# Reshaping a minibinder against a UspA domain protein

The target was a UspA domain-containing protein from a Candidatus Melainabacteria bacterium, possibly just one domain of the full protein.

Target sequence: MNVLLAISDRLFGDAIVRFAANHKWDAGTEFKLITVVAALQRQPGHSDEDKKIFFDEEMKLADRQLSQLKSVLMKALPDAYITYEVLVGSPSHEILECAKNWPAQFILLGSHGREGLEKMLLGSVSHYVACHAPCSFSIVRVANSDVLDFELQEEDIPVEMRTLG

Starting binder, 77 residues: MEKDFKIVAKVSKVGGKPVIDVYIYPKDADPEKTDPLITYEYYDGVLDATPPHPTGLPEEIVDAAFELMDELLKENQ

Predicted structure:
Amino acid sequence: MNVLLAISDRLFGDAIVRFAANHKWDAGTEFKLITVVAALQRQPGHSDEDKKIFFDEEMKLADRQLSQLKSVLMKALPDAYITYEVLVGSPSHEILECAKNWPAQFILLGSHGREGLEKMLLGSVSHYVACHAPCSFSIVRVANSDVLDFELQEEDIPVEMRTLG
Amino acid sequence: MEKDFKIVAKVSKVGGKPVIDVYIYPKDADPEKTDPLITYEYYDGVLDATPPHPTGLPEEIVDAAFELMDELLKENQ
Repeated sequence: MNVLLAISDRLFGDAIVRFAANHKWDAGTEFKLITVVAALQRQPGHSDEDKKIFFDEEMKLADRQLSQLKSVLMKALPDAYITYEVLVGSPSHEILECAKNWPAQFILLGSHGREGLEKMLLGSVSHYVACHAPCSFSIVRVANSDVLDFELQEEDIPVEMRTLG
Repeated sequence: MEKDFKIVAKVSKVGGKPVIDVYIYPKDADPEKTDPLITYEYYDGVLDATPPHPTGLPEEIVDAAFELMDELLKENQ
């Protein structure tokens, strides 16, 4: 079975991996962790150099997170084959394309840990996957305490990106 | 569109917590003889979907199913 762990928000990574680590999987199950970084695109008022710096930093952070999450999952599931990949593009589109082409038999996503199903589907990625997924999926509520405890909560967004424009 | 599909719900409990199952069928399908196009299940912070969502199911029907699940969850907490 091919299981796709789609880390649509870096703050969800630990919760998604913990959920996968505590789930019972058939022998020979393969896991692929993905994160989608937005494609570099022209924006009025921002220099191309500044946009490239931000994109490069996002790629490095995504790669580092996925590498760390893979290591955690390997320790919990020592017999599993686990890979990861940073994709570039529209998050919802790239997640579903990956699920179709790998192929995935199961998609695992996170959502904000607010009360109610409506809150779980507020994210455009979660909603799009729920409507268009080519396979079975689970959307896991991420508790606020998990989000606050994740080391990336003080976000690595470069200061220069916040002052541009 | 809702008139082309039917939505069936079931509420149960596991460990004192509600389980909400919602099934989407073609409008004229007999649920006793036909598998659903998709099943959504909510339990304890996890939303599951099985079997895979078929291409072409309108977002409005999926949204209606989720609104029903949310209503039933609130009524049974």

The site combined a target strand, F137 to R141, with a neighboring helical surface bearing L117, M120, L121, H127, A130 and C131. The binder laid its fourth strand along that strand, pairing backbones through G45, L47 and A49, and set its helix against the helical surface.

Every structure and every effect on binding described here came from computation, not from a laboratory test. Each mutant was built on, and compared with, the best design so far, called the working design. Residues numbered above 77 belong to the target.

## 1. L47F and V62T

Consider L47F with V62T: predicted affinity fell far below that of the starting design. Binder L47 had nestled among target L117, L121 and I139, while V62 touched C131. The mutant had no reliable modelled pose. A rigid ring may have crowded the first site, or a hydroxyl may have suited the second poorly. Neither swap was kept.

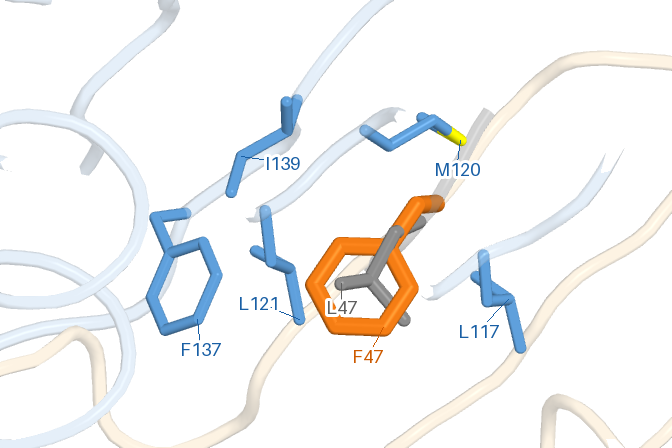
L47F overlaid on the earlier pose near target L117, L121 and I139, with the old side chain gray, the new one orange and target residues blue. Only one of the repeated predictions is pictured each time, with dashes for its possible hydrogen bonds; the text goes by what most predictions agree on, which may be fewer bonds.

## 2. Y42Q and M69E

With Y42Q and M69E, binding was expected to be much poorer. Binder Y42 had covered target L117 and M120, and M69 also leaned on L117. No trustworthy pose emerged, but an amide and a charged carboxylate were plausibly poor partners for this greasy patch. Both swaps were dropped.

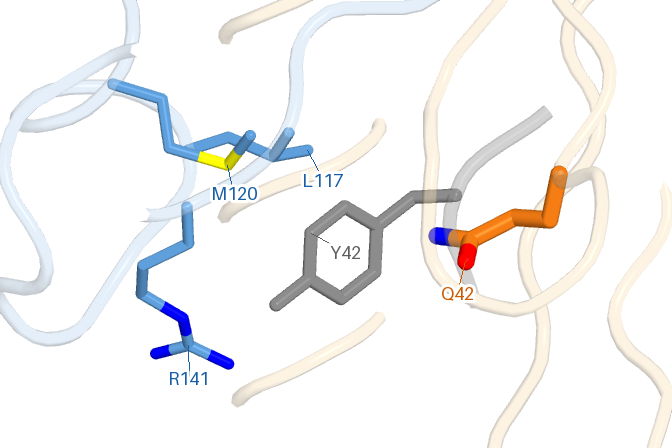
Y42Q overlaid on the earlier pose, with target L117, M120 and R141.

## 3. D48E, V62I and D63G

D48E, V62I and D63G together likely disfavored complex formation. Binder D48 had hydrogen-bonded to target S138, D63 had done so to H127, and V62 rested on C131. The mutant's placement was uncertain. Glycine could not supply the side-chain bond to H127 and tends to destabilize helices, though either lengthened side chain might also have fitted badly. The starting design stood.

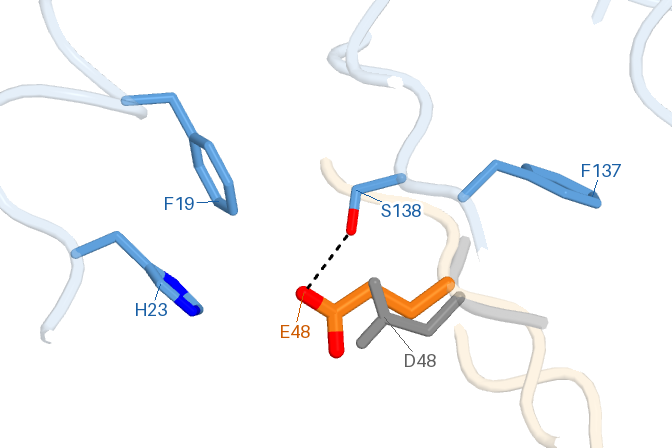
D48E with target F19, H23, F137 and S138.

## 4. Y40H, A49G and G56Q

The mutant carrying Y40H, A49G and G56Q was predicted to gain affinity. Binder G49 kept the backbone pairing with target F137, but lost alanine's packing there and its hydrogen bond to S136. H40, like the tyrosine before it, only grazed A130 and F137, and position 56 made no lasting contact. The pose shifted, perhaps because removing the methyl let the strands settle differently, but the contacts did not explain the gain. All three swaps entered the working design.

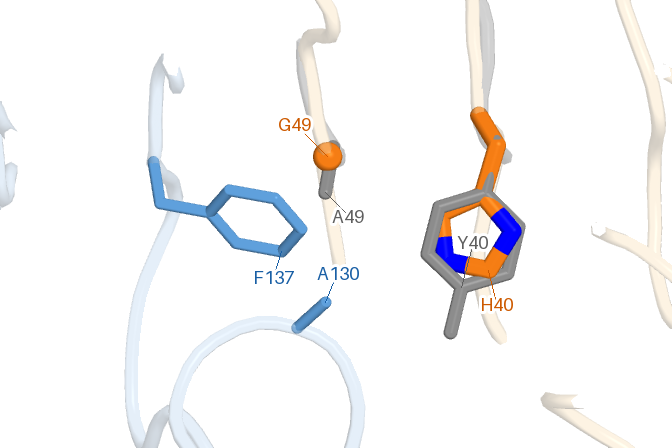
A49G and Y40H with target A130 and F137.

## 5. Y42F and D63P

Y42F and D63P brought a steep drop in computed affinity. In a shifted pose, binder F42 lay against target R141, whereas tyrosine had covered L117 and M120. P63 still touched H127 but lost aspartate's hydrogen bond. Proline also lacks the backbone NH that a helix uses, making it a plausible culprit, although the lost tyrosine hydroxyl could not be excused. The pair was discarded.

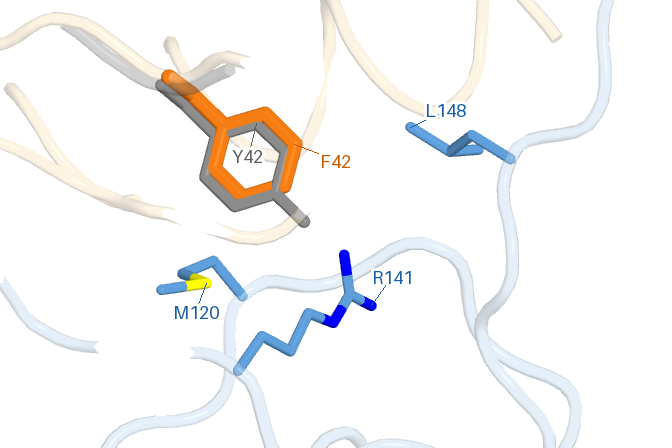
Y42F with target M120, R141 and L148, the old binder overlaid on the new pose.

## 6. G45Y, G49Y, P51F and D70I

When G45Y, G49Y, P51F and D70I were combined, predicted affinity was sharply lowered, and no dependable pose remained. The two binder glycines had paired with the backbones of target R141 and F137, where bulky rings may not have fitted. P51 had lain against C135 and S136, and isoleucine could not reproduce D70's side-chain hydrogen bonds to the backbone of L117 and E118. None was retained.

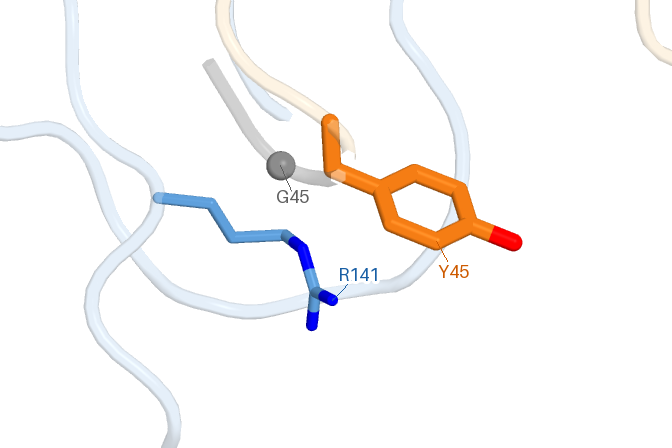
G45Y overlaid on the earlier pose beside target R141.

## 7. G45N, V46R, E59A and D63N

With G45N, V46R, E59A and D63N, binding was likely to be far weaker. Binder G45 had paired with target R141, V46 had touched F19, E59 had lain across H127 and C131, and D63 had bonded to H127. The complex could not be modelled with confidence. Removing two acids beside a histidine, or placing a charge against F19, could each have been costly. The working design was unchanged.

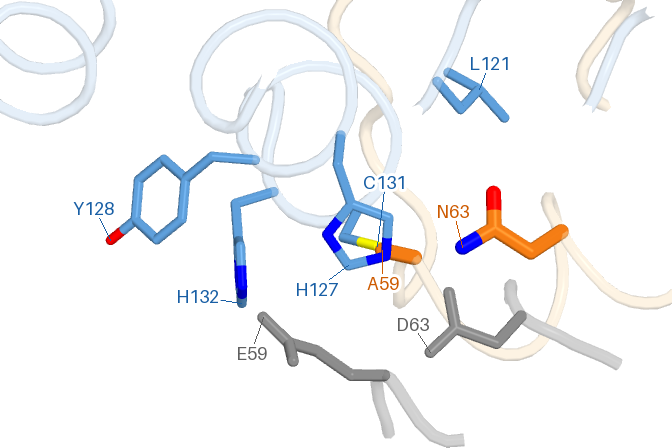
E59A and D63N overlaid on the earlier pose near target H127, C131 and H132.

## 8. P54A and L73M

P54A and L73M were predicted to disfavor complex formation strongly. Binder position 54 lost a faint contact with target P134, while M73 reached M120, where leucine had only brushed G116 and L117. Elsewhere, Y42 and D70 stopped packing against L117, and F66 met H127. These modest changes did not account for so large a loss, though removing proline may have loosened its loop. Both swaps were set aside.

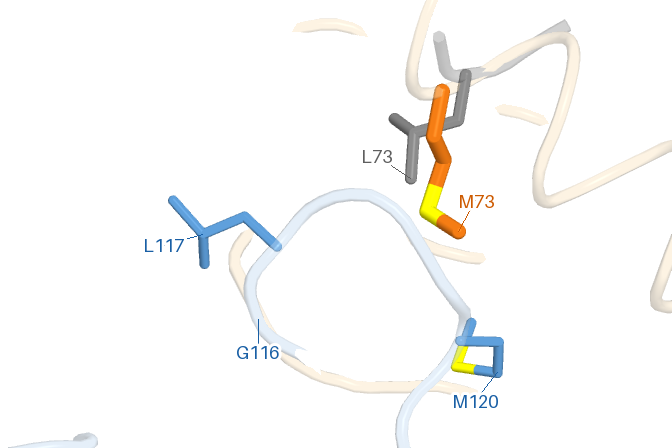
L73M with target G116, L117 and M120.

## 9. Y42A, G45Y, L47F and M69F

The mutant with Y42A, G45Y, L47F and M69F was expected to lose much of its affinity. Binder Y42, L47 and M69 had all converged on target L117, and G45 had paired with R141. No convincing pose was found. Removing one ring and adding three kept the surface hydrophobic, which suggested that shape mattered as well as greasiness. Nothing was carried forward.

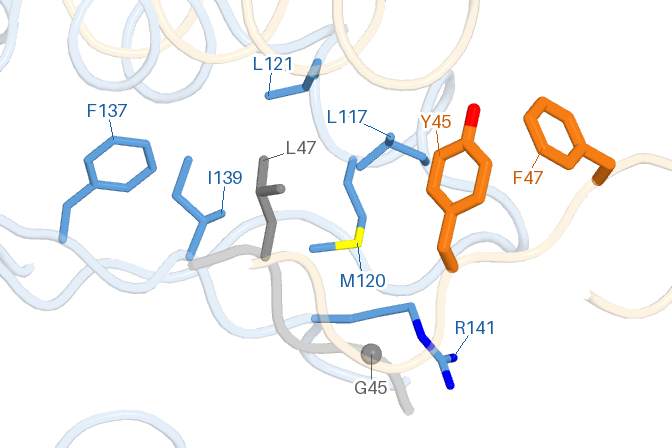
L47F and G45Y overlaid on the earlier pose near target L117, L121, I139 and R141.

## 10. K3D and P51M

K3D with P51M raised the computed affinity. Binder P51 had touched target C135 and S136. M51 packed against A133 and C135 and made a backbone hydrogen bond to S136, plausibly helped by the NH that proline lacks. As the pose shifted, L47 gained L122 and F66 gained M120 and H127, while Y42 and D70 lost their packing against L117. Position 3 had no persistent target contact, so methionine was the likelier contributor, though it was not tested alone. This became the working design.

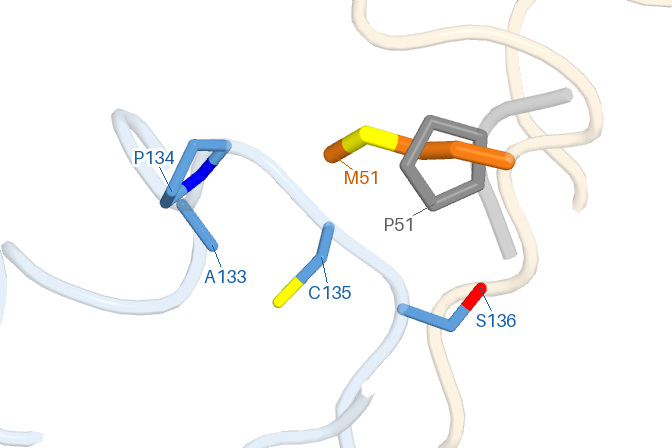
P51M with target A133, P134, C135 and S136.

## 11. F66L and Q77I

After F66L and Q77I, predicted affinity was lower. Binder F66 had spanned target M120, L122, H127 and A130, but leucine reached only A130, apparently too small to fill the space. I77 lost glutamine's contact with E118, and in the altered pose D70 no longer bonded to the M120 backbone. Neither swap survived.

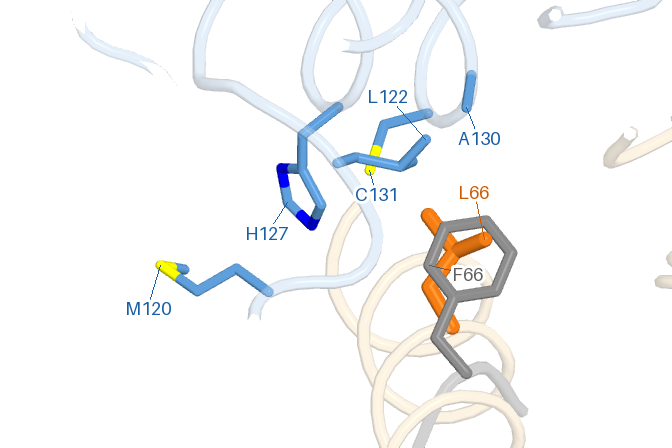
F66L with target M120, L122, H127, A130 and C131.

## 12. L47P, D48Q and L57M

With L47P, D48Q and L57M, binding was expected to be far poorer, and the pose was unresolved. Binder L47 had both packed among target M120, L122, F137 and I139 and paired with the I139 backbone. Proline probably spoiled both roles. D48 had bonded to S138, which longer glutamine might have overshot, while L57 had scarcely met C131. The working design stayed.

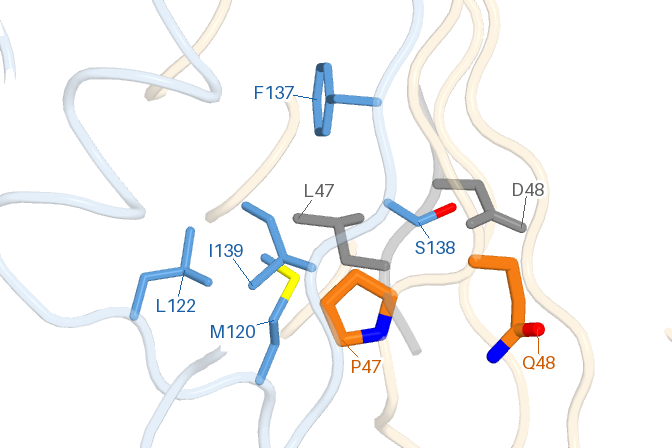
L47P and D48Q overlaid on the earlier pose near target F137, S138 and I139.

## 13. L47A, F66M, D70S and Q77L

L47A, F66M, D70S and Q77L likely hindered complex formation severely. Binder L47 and F66 had shared target M120 and L122, so shrinking both may have hollowed out the interface. D70's bond to the M120 backbone and Q77's contact with E118 were also at stake. Without a credible pose, the causes could not be separated, and all four swaps were abandoned.

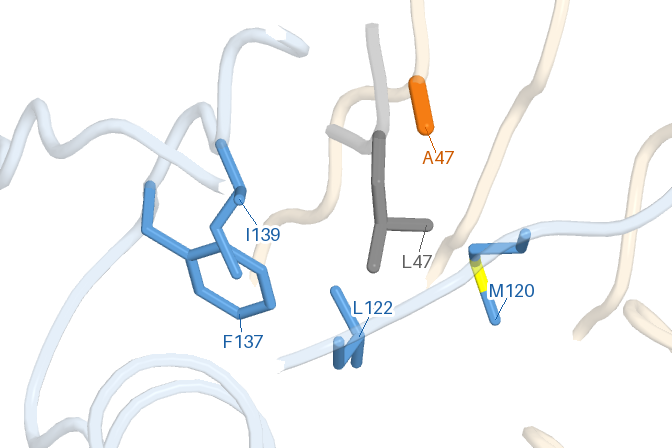
L47A overlaid on the earlier pose near target M120, L122, F137 and I139.

## 14. E59Y and D70F

The E59Y and D70F mutant was predicted to lose affinity. Binder Y59 kept glutamate's contacts with target H127 and C131 and added H132. F70 touched K119 and L122 but gave up aspartate's hydrogen bond to the M120 backbone. Meanwhile, F66 traded M120 and H127 for C131, and L47 lost L122. The added aromatic packing apparently did not repay the loss of two acids, and the swaps were not kept.

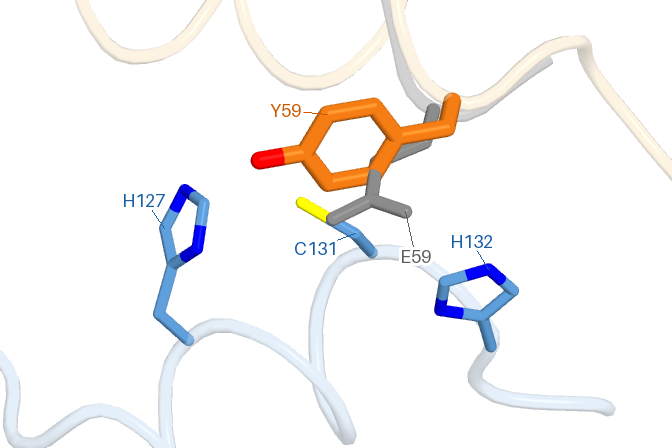
E59Y with target H127, C131 and H132, the old binder overlaid on the new pose.

## 15. F5Y, A9P, E32D and D48N

F5Y, A9P, E32D and D48N increased the computed affinity. Binder N48 preserved the hydrogen bond to target S138 with a neutral side chain of aspartate's length, and the other three positions had no regular target contact. The pose moved: Y42 and L47 regained L117, and V46 reached V140, while L47 left M120 and L122 and F66 left M120. Shedding a charge at the strand edge may have helped, but so might changes within the binder's fold. All four swaps were kept.

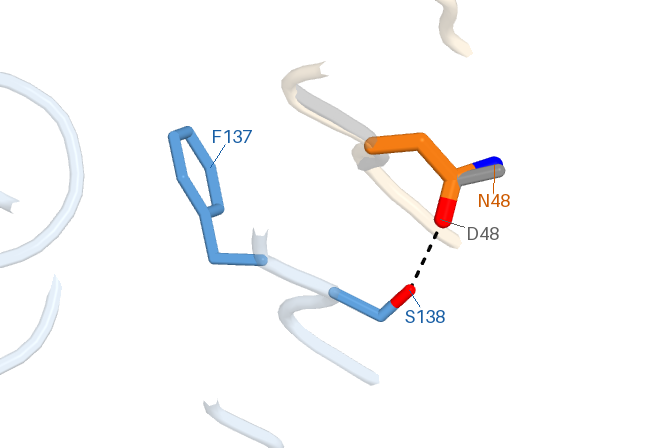
D48N with target F137 and S138.

## The resulting design

The best design combined the swaps of mutants 4, 10 and 15. It was predicted to bind far better than the starting design, with a confidently modelled interface.

Final sequence: MEDDYKIVPKVSKVGGKPVIDVYIYPKDADPDKTDPLITHEYYDGVLNGTMPHPTQLPEEIVDAAFELMDELLKENQ

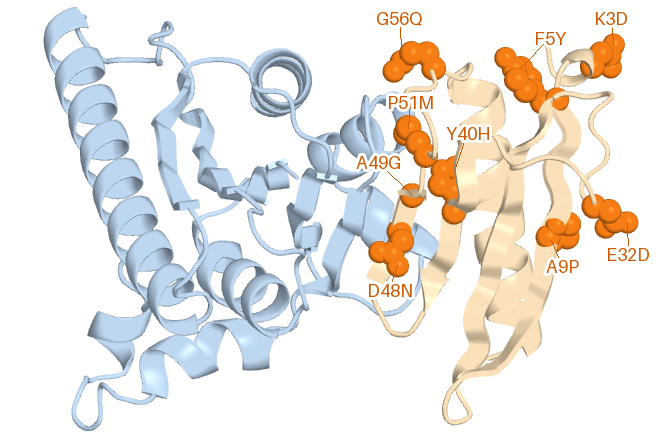
The final complex, with the target pale blue, the binder pale orange and side chains that differ from the start as orange spheres.

## What the predictions favored

Because swaps always came in groups, these preferences were inferences. The predictions favored a binder strand paired with target F137, I139 and R141 through G49, L47 and G45, with little bulk at either end. Along it, they favored valine at 46 against F19 and V140, a short hydrogen-bonding side chain at 48 for S138, and methionine at 51 against A133 and C135.

The hydrophobic center was best served by binder Y42, L47, F66 and M69 over target L117, M120, L121 and A130, with V62 on C131. At the rim, the favored design held acids at 59 and 63, bonding to target H132 and H127. Binder D70 bonded to the E118 backbone despite the nearby like charge, while K74 formed a salt bridge with E118.

The changes to avoid, judging by the mutants predicted to bind less well, were resizing L47, shrinking F66, making the hydrophobic center polar, replacing the rim acids, and putting proline into the pairing strand or the contacting helix.